Interviewer: The target is a phosphodiesterase from Gordonia, possibly just one domain of it: MPATSTSSLVEKTFATVAGLRHGRAVHRHGLVCAGDATIEAEQLPLASGPTVVRISKGLGTPAGLPDLVGVALRLPTGDTDAVGEPRHWDLLLSGPVRRIGVVDVPTPTATWNDLEVSTISPFAWNGEHWTVSARLLAPHVLGGLDLASLADALQAGGGLSLEARQTDHRTPLGFVDLTRVGVDPDVAFDPVDTMPSGVEQVPAWLGSLRRNAYRGSRRGRPAPPTSRSA

The starting binder is a nanobody, numbered sequentially rather than by an antibody scheme: QVQLVETGGGSVQAGDSLTLSCAASERISSIPGMGWYRQVPGKEREPVAALNLRRGKTNYADSVEGRFTISRDNAKNTMYLRMSSLKPEDTAVYYCAAFGRRGGGRWQIYWGQGTQVTVSS

Co-folded model of the target and the binder:
Amino acid sequence: MPATSTSSLVEKTFATVAGLRHGRAVHRHGLVCAGDATIEAEQLPLASGPTVVRISKGLGTPAGLPDLVGVALRLPTGDTDAVGEPRHWDLLLSGPVRRIGVVDVPTPTATWNDLEVSTISPFAWNGEHWTVSARLLAPHVLGGLDLASLADALQAGGGLSLEARQTDHRTPLGFVDLTRVGVDPDVAFDPVDTMPSGVEQVPAWLGSLRRNAYRGSRRGRPAPPTSRSA
Amino acid sequence: QVQLVETGGGSVQAGDSLTLSCAASERISSIPGMGWYRQVPGKEREPVAALNLRRGKTNYADSVEGRFTISRDNAKNTMYLRMSSLKPEDTAVYYCAAFGRRGGGRWQIYWGQGTQVTVSS
């Protein structure tokens, strides 16, 4: 039972952050902010521009008890669709994360302070595997993992520091300045349908080896299992 | 590069009081929040007190509420932590921290180097 609880918690956190299962009910448990992203690196198909961020608790525990944290992050890609509207990529991040071996593992927390979240599973882009992490930068929040207390703190200013991670290192990707706090759009994030062309989700592998058909380059390593239901 | 400098640490007896001070080595143009953290060796750093300068709110960890007071002297640009009724459990390295930015750019958290507080029973 305990070994499978972490995976279930991660899945619940993703569903809550994405707003996929319950629409309005899930959105009521999150804090939505608008802001501006500055993307300074080219490791991923992302660009500077307006952004929307949703911060959610994964299990919805009462304030004062630990919970997982989810962050949905809508970032511009620099592309436009067929009618000239800007495209975006919705990234779902969970945390706080700890690095154990080569994987990021979300663990419950009772505080917003020093929060780091990650996409957990990597993406393949231009022959490389990447995860994205974000660290919350906010005035110090005390009194537990309470969304109202976080919203109050962010009124004074707040942001995210973004990093891209490869196997061996982290590199700066950019940052987000959160300029409006507690906006009330009925936003549903879609990490699958917004994924840029040429980006593929790399599923966590379970020690099995399979051939895969995705277009990325191979760099002499056995490929992890690549199929995920979409 | 902005550095925060803590002073006022030391060794005291249980029940005594100490006041820690925190000053910046350079001015930070926007500081909406400041706070104190502490760390016992082998444990994670924990928040102790926070001051939201824009909203004028103070918050404290449950373990120190009623005993510790955070304040700021705007004229001296110095933050203080007055610690009363000290207990051996308060023994730790105390860090001040500021949330702010220079100009209109990237938000940052600035940390001090820490000052030791030791409380003997």

Designer: All the structures and outcomes here come from computation, and none from experiment.

Interviewer: Is it correct to say that the F99L candidate outperforms the starting design?

Designer: No, it is predicted to bind far worse. In the binder's CDR3 loop, F99 rests against target L137, A138, P139 and G157. With leucine, no reliable bound arrangement emerges. Leucine is also hydrophobic, so the site probably needs the broad, flat shape of the ring.

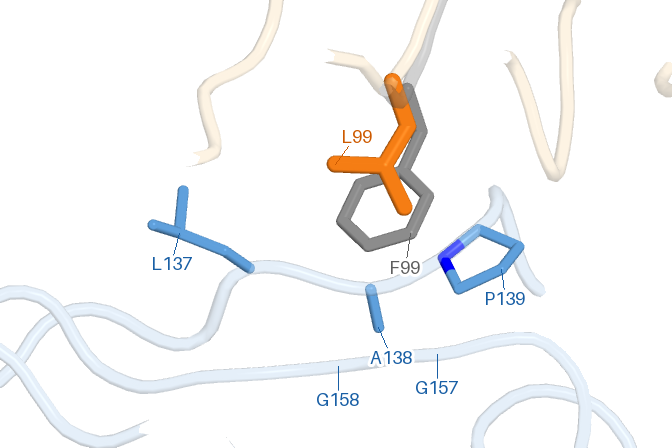
F99L overlaid on the earlier pose near target L137, A138, P139, G157 and G158, with the old side chain gray, the new one orange and target residues blue. Only one of the repeated predictions is pictured each time, with dashes for its possible hydrogen bonds; the text goes by what most predictions agree on, which may be fewer bonds.

Interviewer: After G33A, does the nanobody bind more or less avidly?

Designer: More avidly, the prediction suggests. Glycine at this CDR1 position only grazes target P139, while alanine's methyl group settles against it, plausibly filling a small gap. Binder R55 also gains contact with target Q155, and binder F99 with target G158, though binder A50 loses its packing against target L142. G33A carries forward in the best design so far.

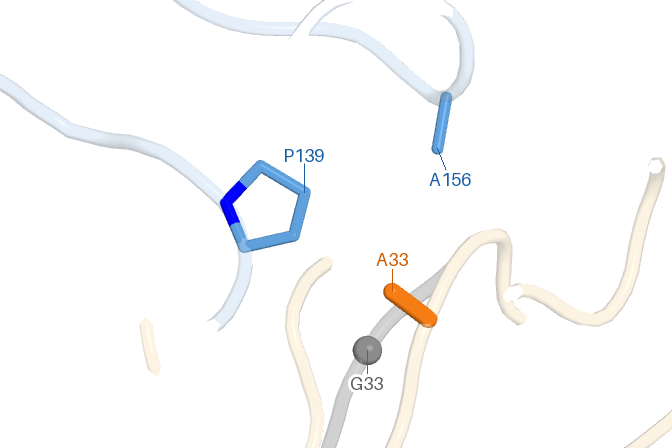
G33A with target P139 and A156.

Interviewer: Is R55K/F99Y/R101Y/G105D an upgrade or a downgrade?

Designer: A large predicted downgrade. Beforehand, R55 in CDR2 forms a salt bridge with target D152. In CDR3, R101 pairs with target D177, F99 covers the patch around target P139, and G105 lies near target F175 and D177. The candidate has no convincing placement. Removing a positive charge and adding a negative one near D177 could be unfavorable, but no swap can be singled out.

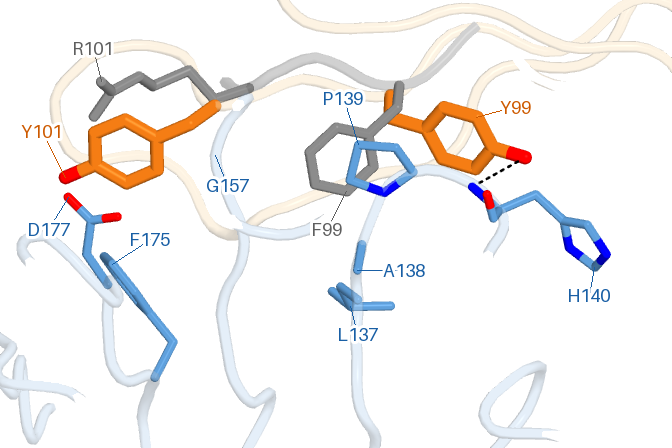
F99Y and R101Y with target L137, P139, G157, F175 and D177.

Interviewer: Does G100S outperform the best design so far?

Designer: No, computed performance is on par. Neither glycine nor serine at this CDR3 position keeps in contact with the target, so the added hydroxyl apparently has little to offer the interface. Glycine stays.

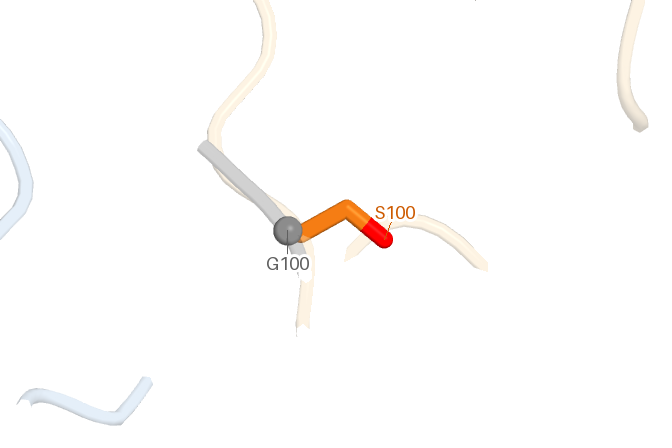
G100S, with no target residue near enough to draw.

Interviewer: With I109M, is binding more or less avid?

Designer: Apparently neither; modelled binding looks unchanged. I109 in CDR3 brushes target A138, whereas the longer, more flexible methionine lies against target H140. That new contact brings no clear benefit, and the candidate is set aside.

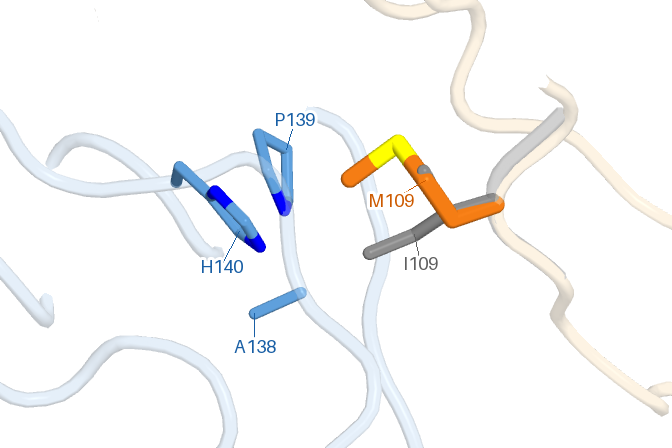
I109M with target A138, P139 and H140.

Interviewer: Is M34Y an upgrade or a downgrade for binding?

Designer: A downgrade, as predicted binding goes. Both side chains at this CDR1 position make only glancing contact with target H140. Binder R54 gains a hydrogen bond to the backbone of target A156, and binder I109 meets target L137, so the contacts don't explain the decline. Position 34 usually points into a nanobody's core, where tyrosine might fit poorly.

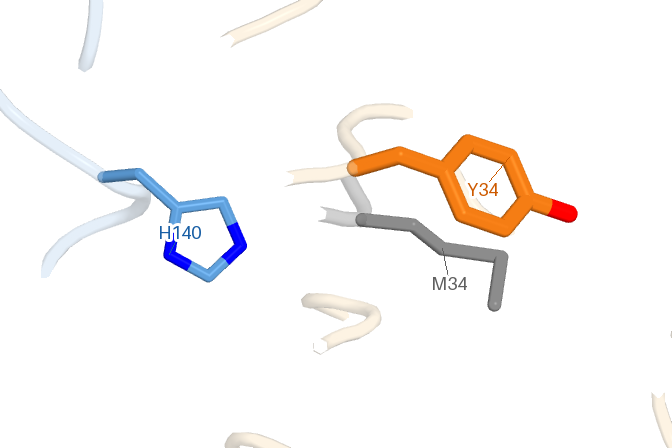
M34Y with target H140.

Interviewer: Would you say W107Y outperforms the best design so far?

Designer: No, it is expected to underperform by a wide margin. W107 in CDR3 lies against target G157 and G158, hydrogen bonding to the G158 backbone and to target D177. Tyrosine yields no dependable complex. Glycines leave the backbone exposed to a flat ring, and I infer that a smaller aromatic cannot reproduce tryptophan's combination of coverage and hydrogen bond geometry.

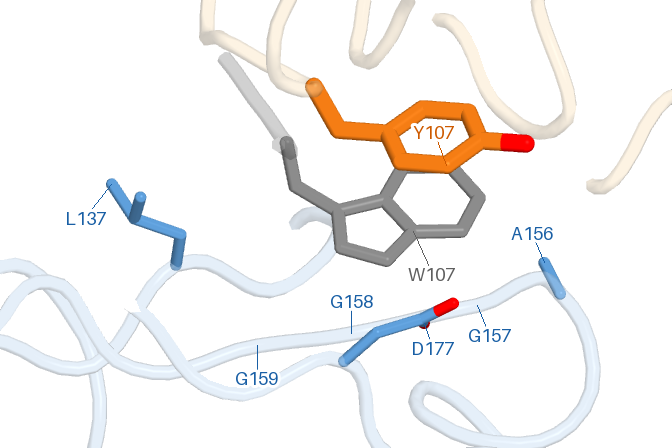
W107Y overlaid on the earlier pose, with target L137, G157, G158 and D177.

Interviewer: After A97N, does the nanobody hold the target more or less tightly?

Designer: Neither, according to the prediction. A97, at the base of CDR3, hardly reaches target H140, while asparagine hydrogen bonds to it. Binder Y37 also gains a hydrogen bond to target N113, and binder I109 contacts target L137. The cost of stripping water from polar groups may cancel those gains. Alanine stays.

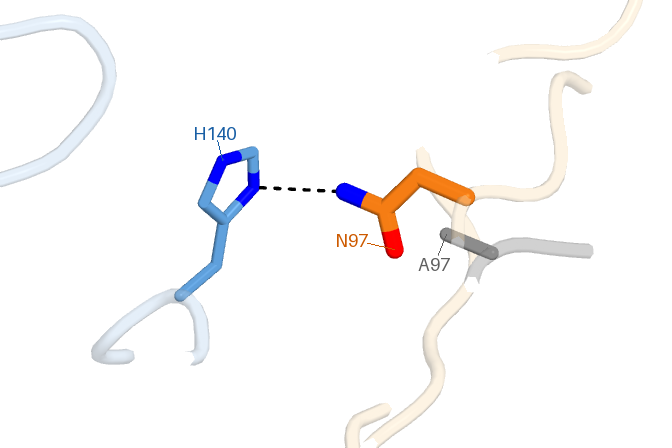
A97N with target H140.

Interviewer: Is A50H/N52A/F99L/G104L a step up or a step down?

Designer: A long step down in predicted binding. In CDR2, A50 sits against target H140 and N52 skims target D152 and A156. In CDR3, G104 lies at the edge of target F175, and F99 fills its usual patch. The candidate cannot be placed with confidence. F99L is damaging alone in the starting design and may be sufficient here, leaving the other swaps unresolved.

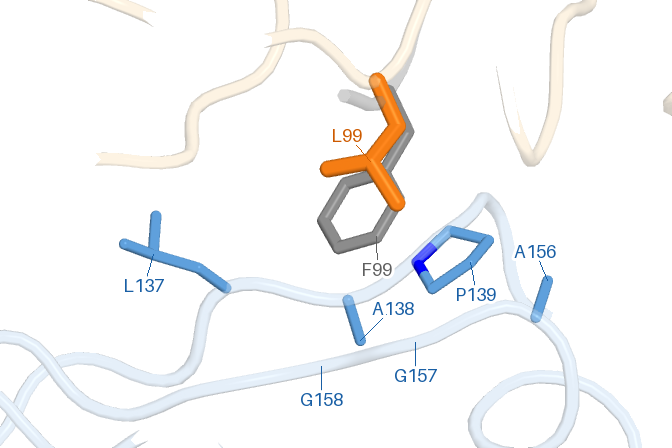
F99L overlaid on the earlier pose, with target L137, A138, P139, G157 and G158.

Interviewer: Is it fair to say R106P outperforms the best design so far?

Designer: No, the two are predicted to be level. R106 in CDR3 forms a salt bridge with target E40 and leans on target F175. Proline keeps the F175 contact and gives up the charge pair, which suggests that this salt bridge contributes little, as is common for those exposed to water. The swap is not adopted.

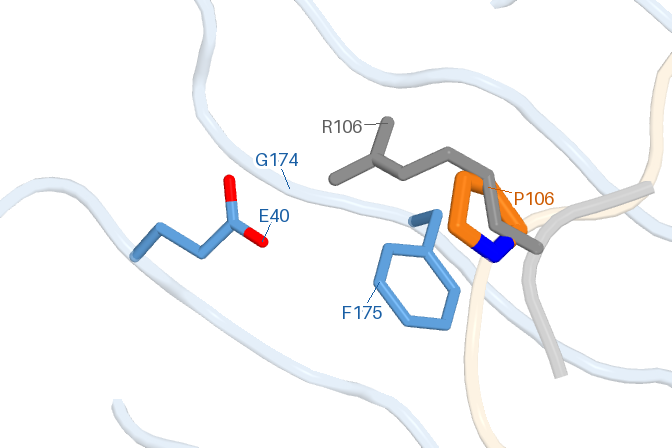
R106P with target E40, G174 and F175.

Interviewer: After N52M/R55T/K57Y/R106I, is binding more or less avid?

Designer: Much less avid, the modelling suggests. Before the swaps, binder R55 and K57 both pair with target D152, binder N52 sits lightly beside it, and binder R106 pairs with target E40. Afterward there is no trustworthy binding arrangement. Losing those positive charges together may be too costly, or the new side chains may fit badly; this candidate cannot distinguish the two.

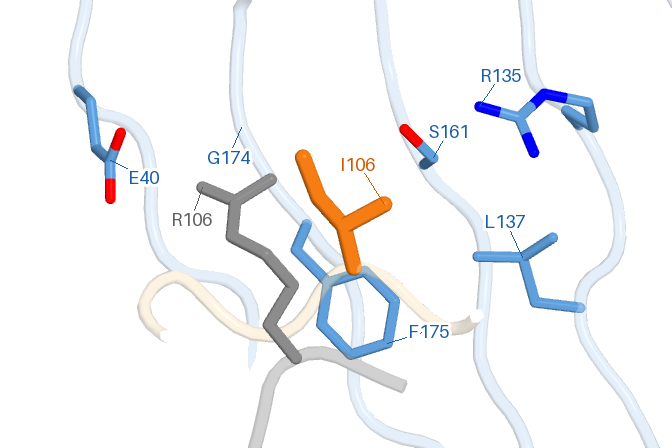
R106I with target E40, L137, S161 and F175.

Interviewer: Is A50S/K57W/F99W/G104M an upgrade or a downgrade?

Designer: A steep computed downgrade. Binder S50 loses alanine's packing against target H140 and only grazes target L142. Binder W57 trades the salt bridge with target D152 for packing against D152 and Q155. Binder W99 still covers target L137, A138 and P139, reaches A156 and hydrogen bonds to the G157 backbone, but no longer rests on G157 and G158. Binder M104, like glycine, scarcely meets target F175. Plenty of contact remains, so the cause is unclear, though the lost charge pair and altered ring fit are possibilities.

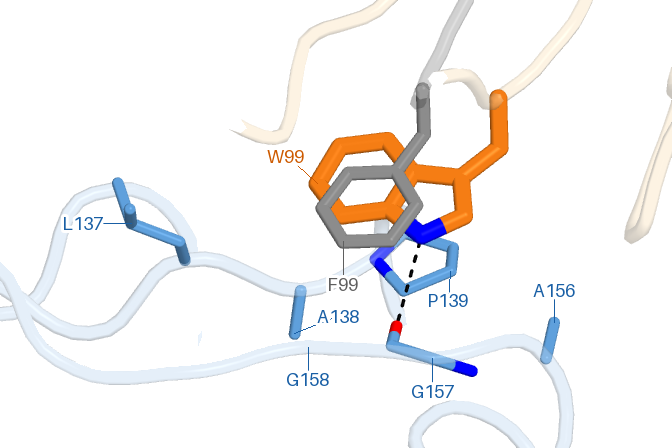
F99W with target L137, A138, P139, A156, G157 and G158.

Interviewer: Does W107T outperform the best design so far?

Designer: No, its predicted binding is far weaker, and no credible complex forms. Threonine has a hydroxyl, but is probably too short to cover target G157 and G158 while reaching target D177. Together with the tyrosine result, this points to a need for tryptophan's whole indole ring in CDR3.

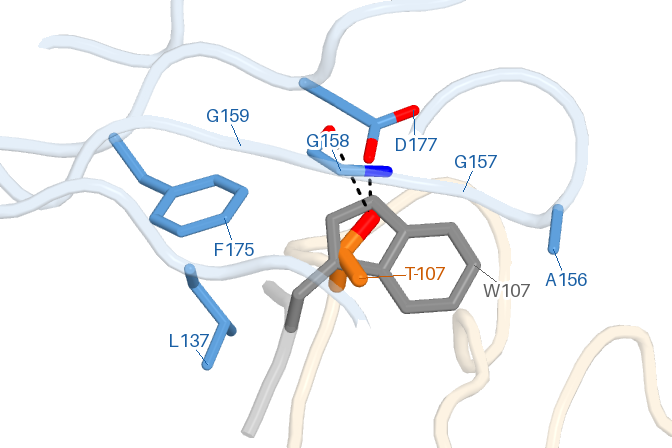
W107T overlaid on the earlier pose, with target L137, G157, G158, F175 and D177.

Interviewer: After L53N/R55T/R106Q/I109M, does the nanobody bind more or less avidly?

Designer: More avidly, by the prediction. In CDR3, Q106 gives up the salt bridge with target E40, but nestles against target L137, S161 and F175 and hydrogen bonds to S161. Binder M109, like isoleucine, just brushes target A138. In CDR2, position 53 has no lasting target contact either way, and T55 loses the bridge to target D152 and most of the contact with target Q155.

Elsewhere, binder N52 now packs against target A156, binder R54 hydrogen bonds to that residue's backbone, and binder R101 adds packing against target D177. Glutamine's fit is a plausible contributor, but no candidate isolates it. All four swaps join G33A in the best design so far.

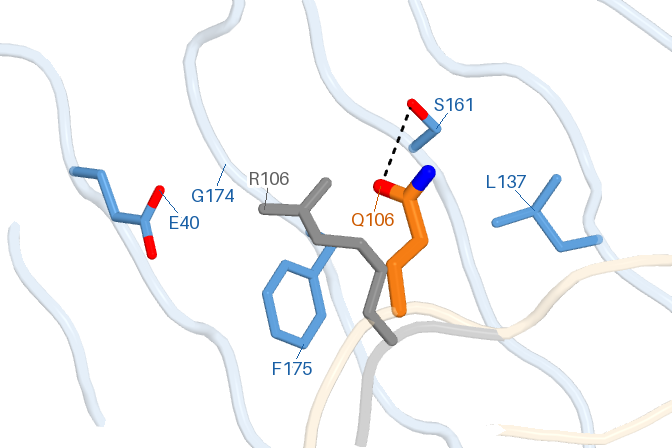
R106Q with target E40, L137, S161, G174 and F175.

Interviewer: On that background, is N52H an upgrade or a downgrade?

Designer: A predicted downgrade. N52 in CDR2 hydrogen bonds to the backbone of target D152 and sits against target A156. Histidine contacts target A153 and A156 but lacks that bond, and binder P32 loses its contact with A156. The bulkier ring may disturb a close fit along this target helix, so asparagine stays.

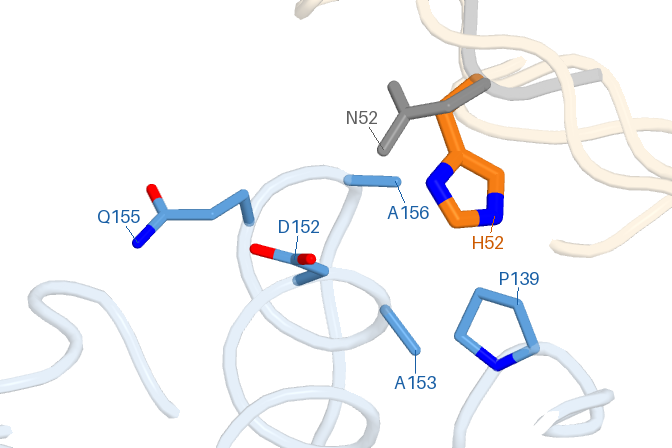
N52H with target D152, A153, Q155 and A156.

Interviewer: Is it correct that G104A outperforms the best design so far?

Designer: No, expected binding is about the same. Glycine and alanine at this CDR3 position both only skim target F175. Binder W111 picks up contact with target H140 without a clear benefit, and the swap is left out.

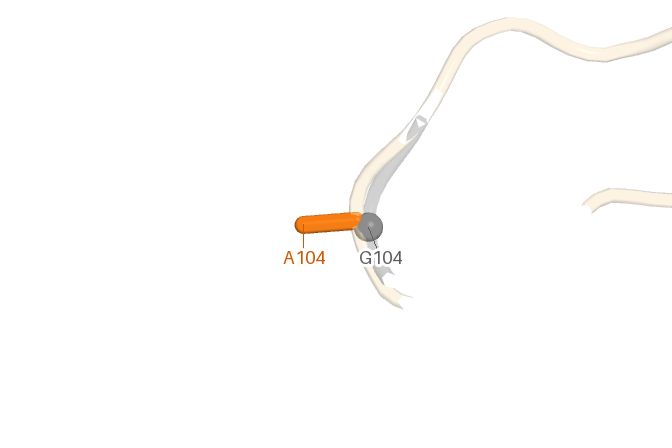
G104A, with no target residue close enough to show.

Interviewer: After F99Q, is binding more or less avid?

Designer: Far less avid in the prediction. Binder F99 spans target L137, A138, P139, G157 and G158, and with glutamine no reliable placement is found. A flexible, polar amide seems a poor substitute on this largely nonpolar patch. Since leucine also fares badly, ring shape probably matters along with hydrophobicity.

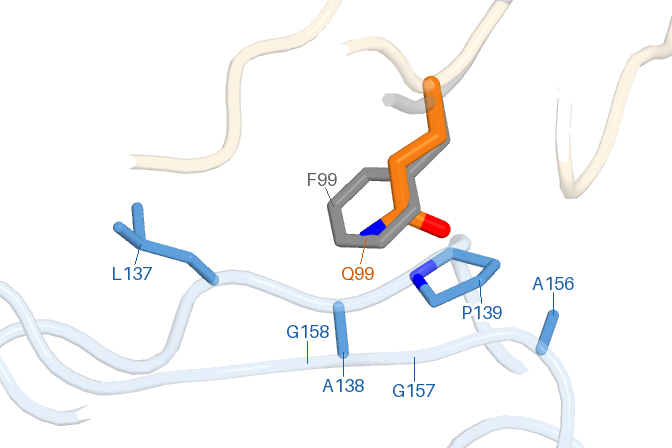
F99Q overlaid on the earlier pose, with target L137, A138, P139, G157 and G158.

Interviewer: Which design is best overall?

Designer: The one carrying G33A/L53N/R55T/R106Q/I109M. It has a confidently modelled interface and is predicted to bind far better than the starting nanobody. Its sequence is: QVQLVETGGGSVQAGDSLTLSCAASERISSIPAMGWYRQVPGKEREPVAALNNRTGKTNYADSVEGRFTISRDNAKNTMYLRMSSLKPEDTAVYYCAAFGRRGGGQWQMYWGQGTQVTVSS

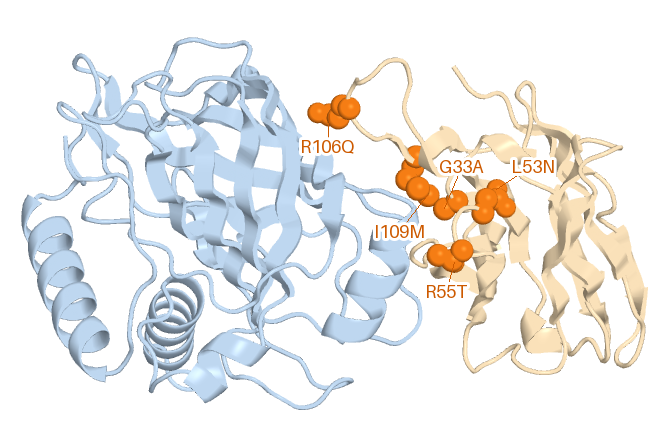
The whole final complex, with the target pale blue, the binder pale orange and side chains that differ from the start as orange spheres.

Interviewer: What does this target want from a binder?

Designer: The predictions favor aromatic anchors in CDR3: phenylalanine at 99 against target L137 through P139, and tryptophan at 107 over target G157 and G158. Around them, the favored design pairs binder R101 with target D177 and sets a neutral glutamine at 106 against target S161 and F175. The salt bridge to target E40 appears dispensable.

They also favor compact side chains nearby, with alanine at 33 against target P139 and asparagine at 52 bonding to the backbone of target D152. Binder P32 and R54 meet target A156, while framework Y37 and P47 cover the target's H140 and L142 region, though no swap tests those positions.

The predictions argue against replacing either anchor or adding bulk at 34 or 52. Removing several salt bridges together also looks risky, although that evidence comes only from combined swaps. Extra contacts with target H140 bring no clear predicted gain, so preserving the fit of the anchors appears to matter more than adding contacts at the rim.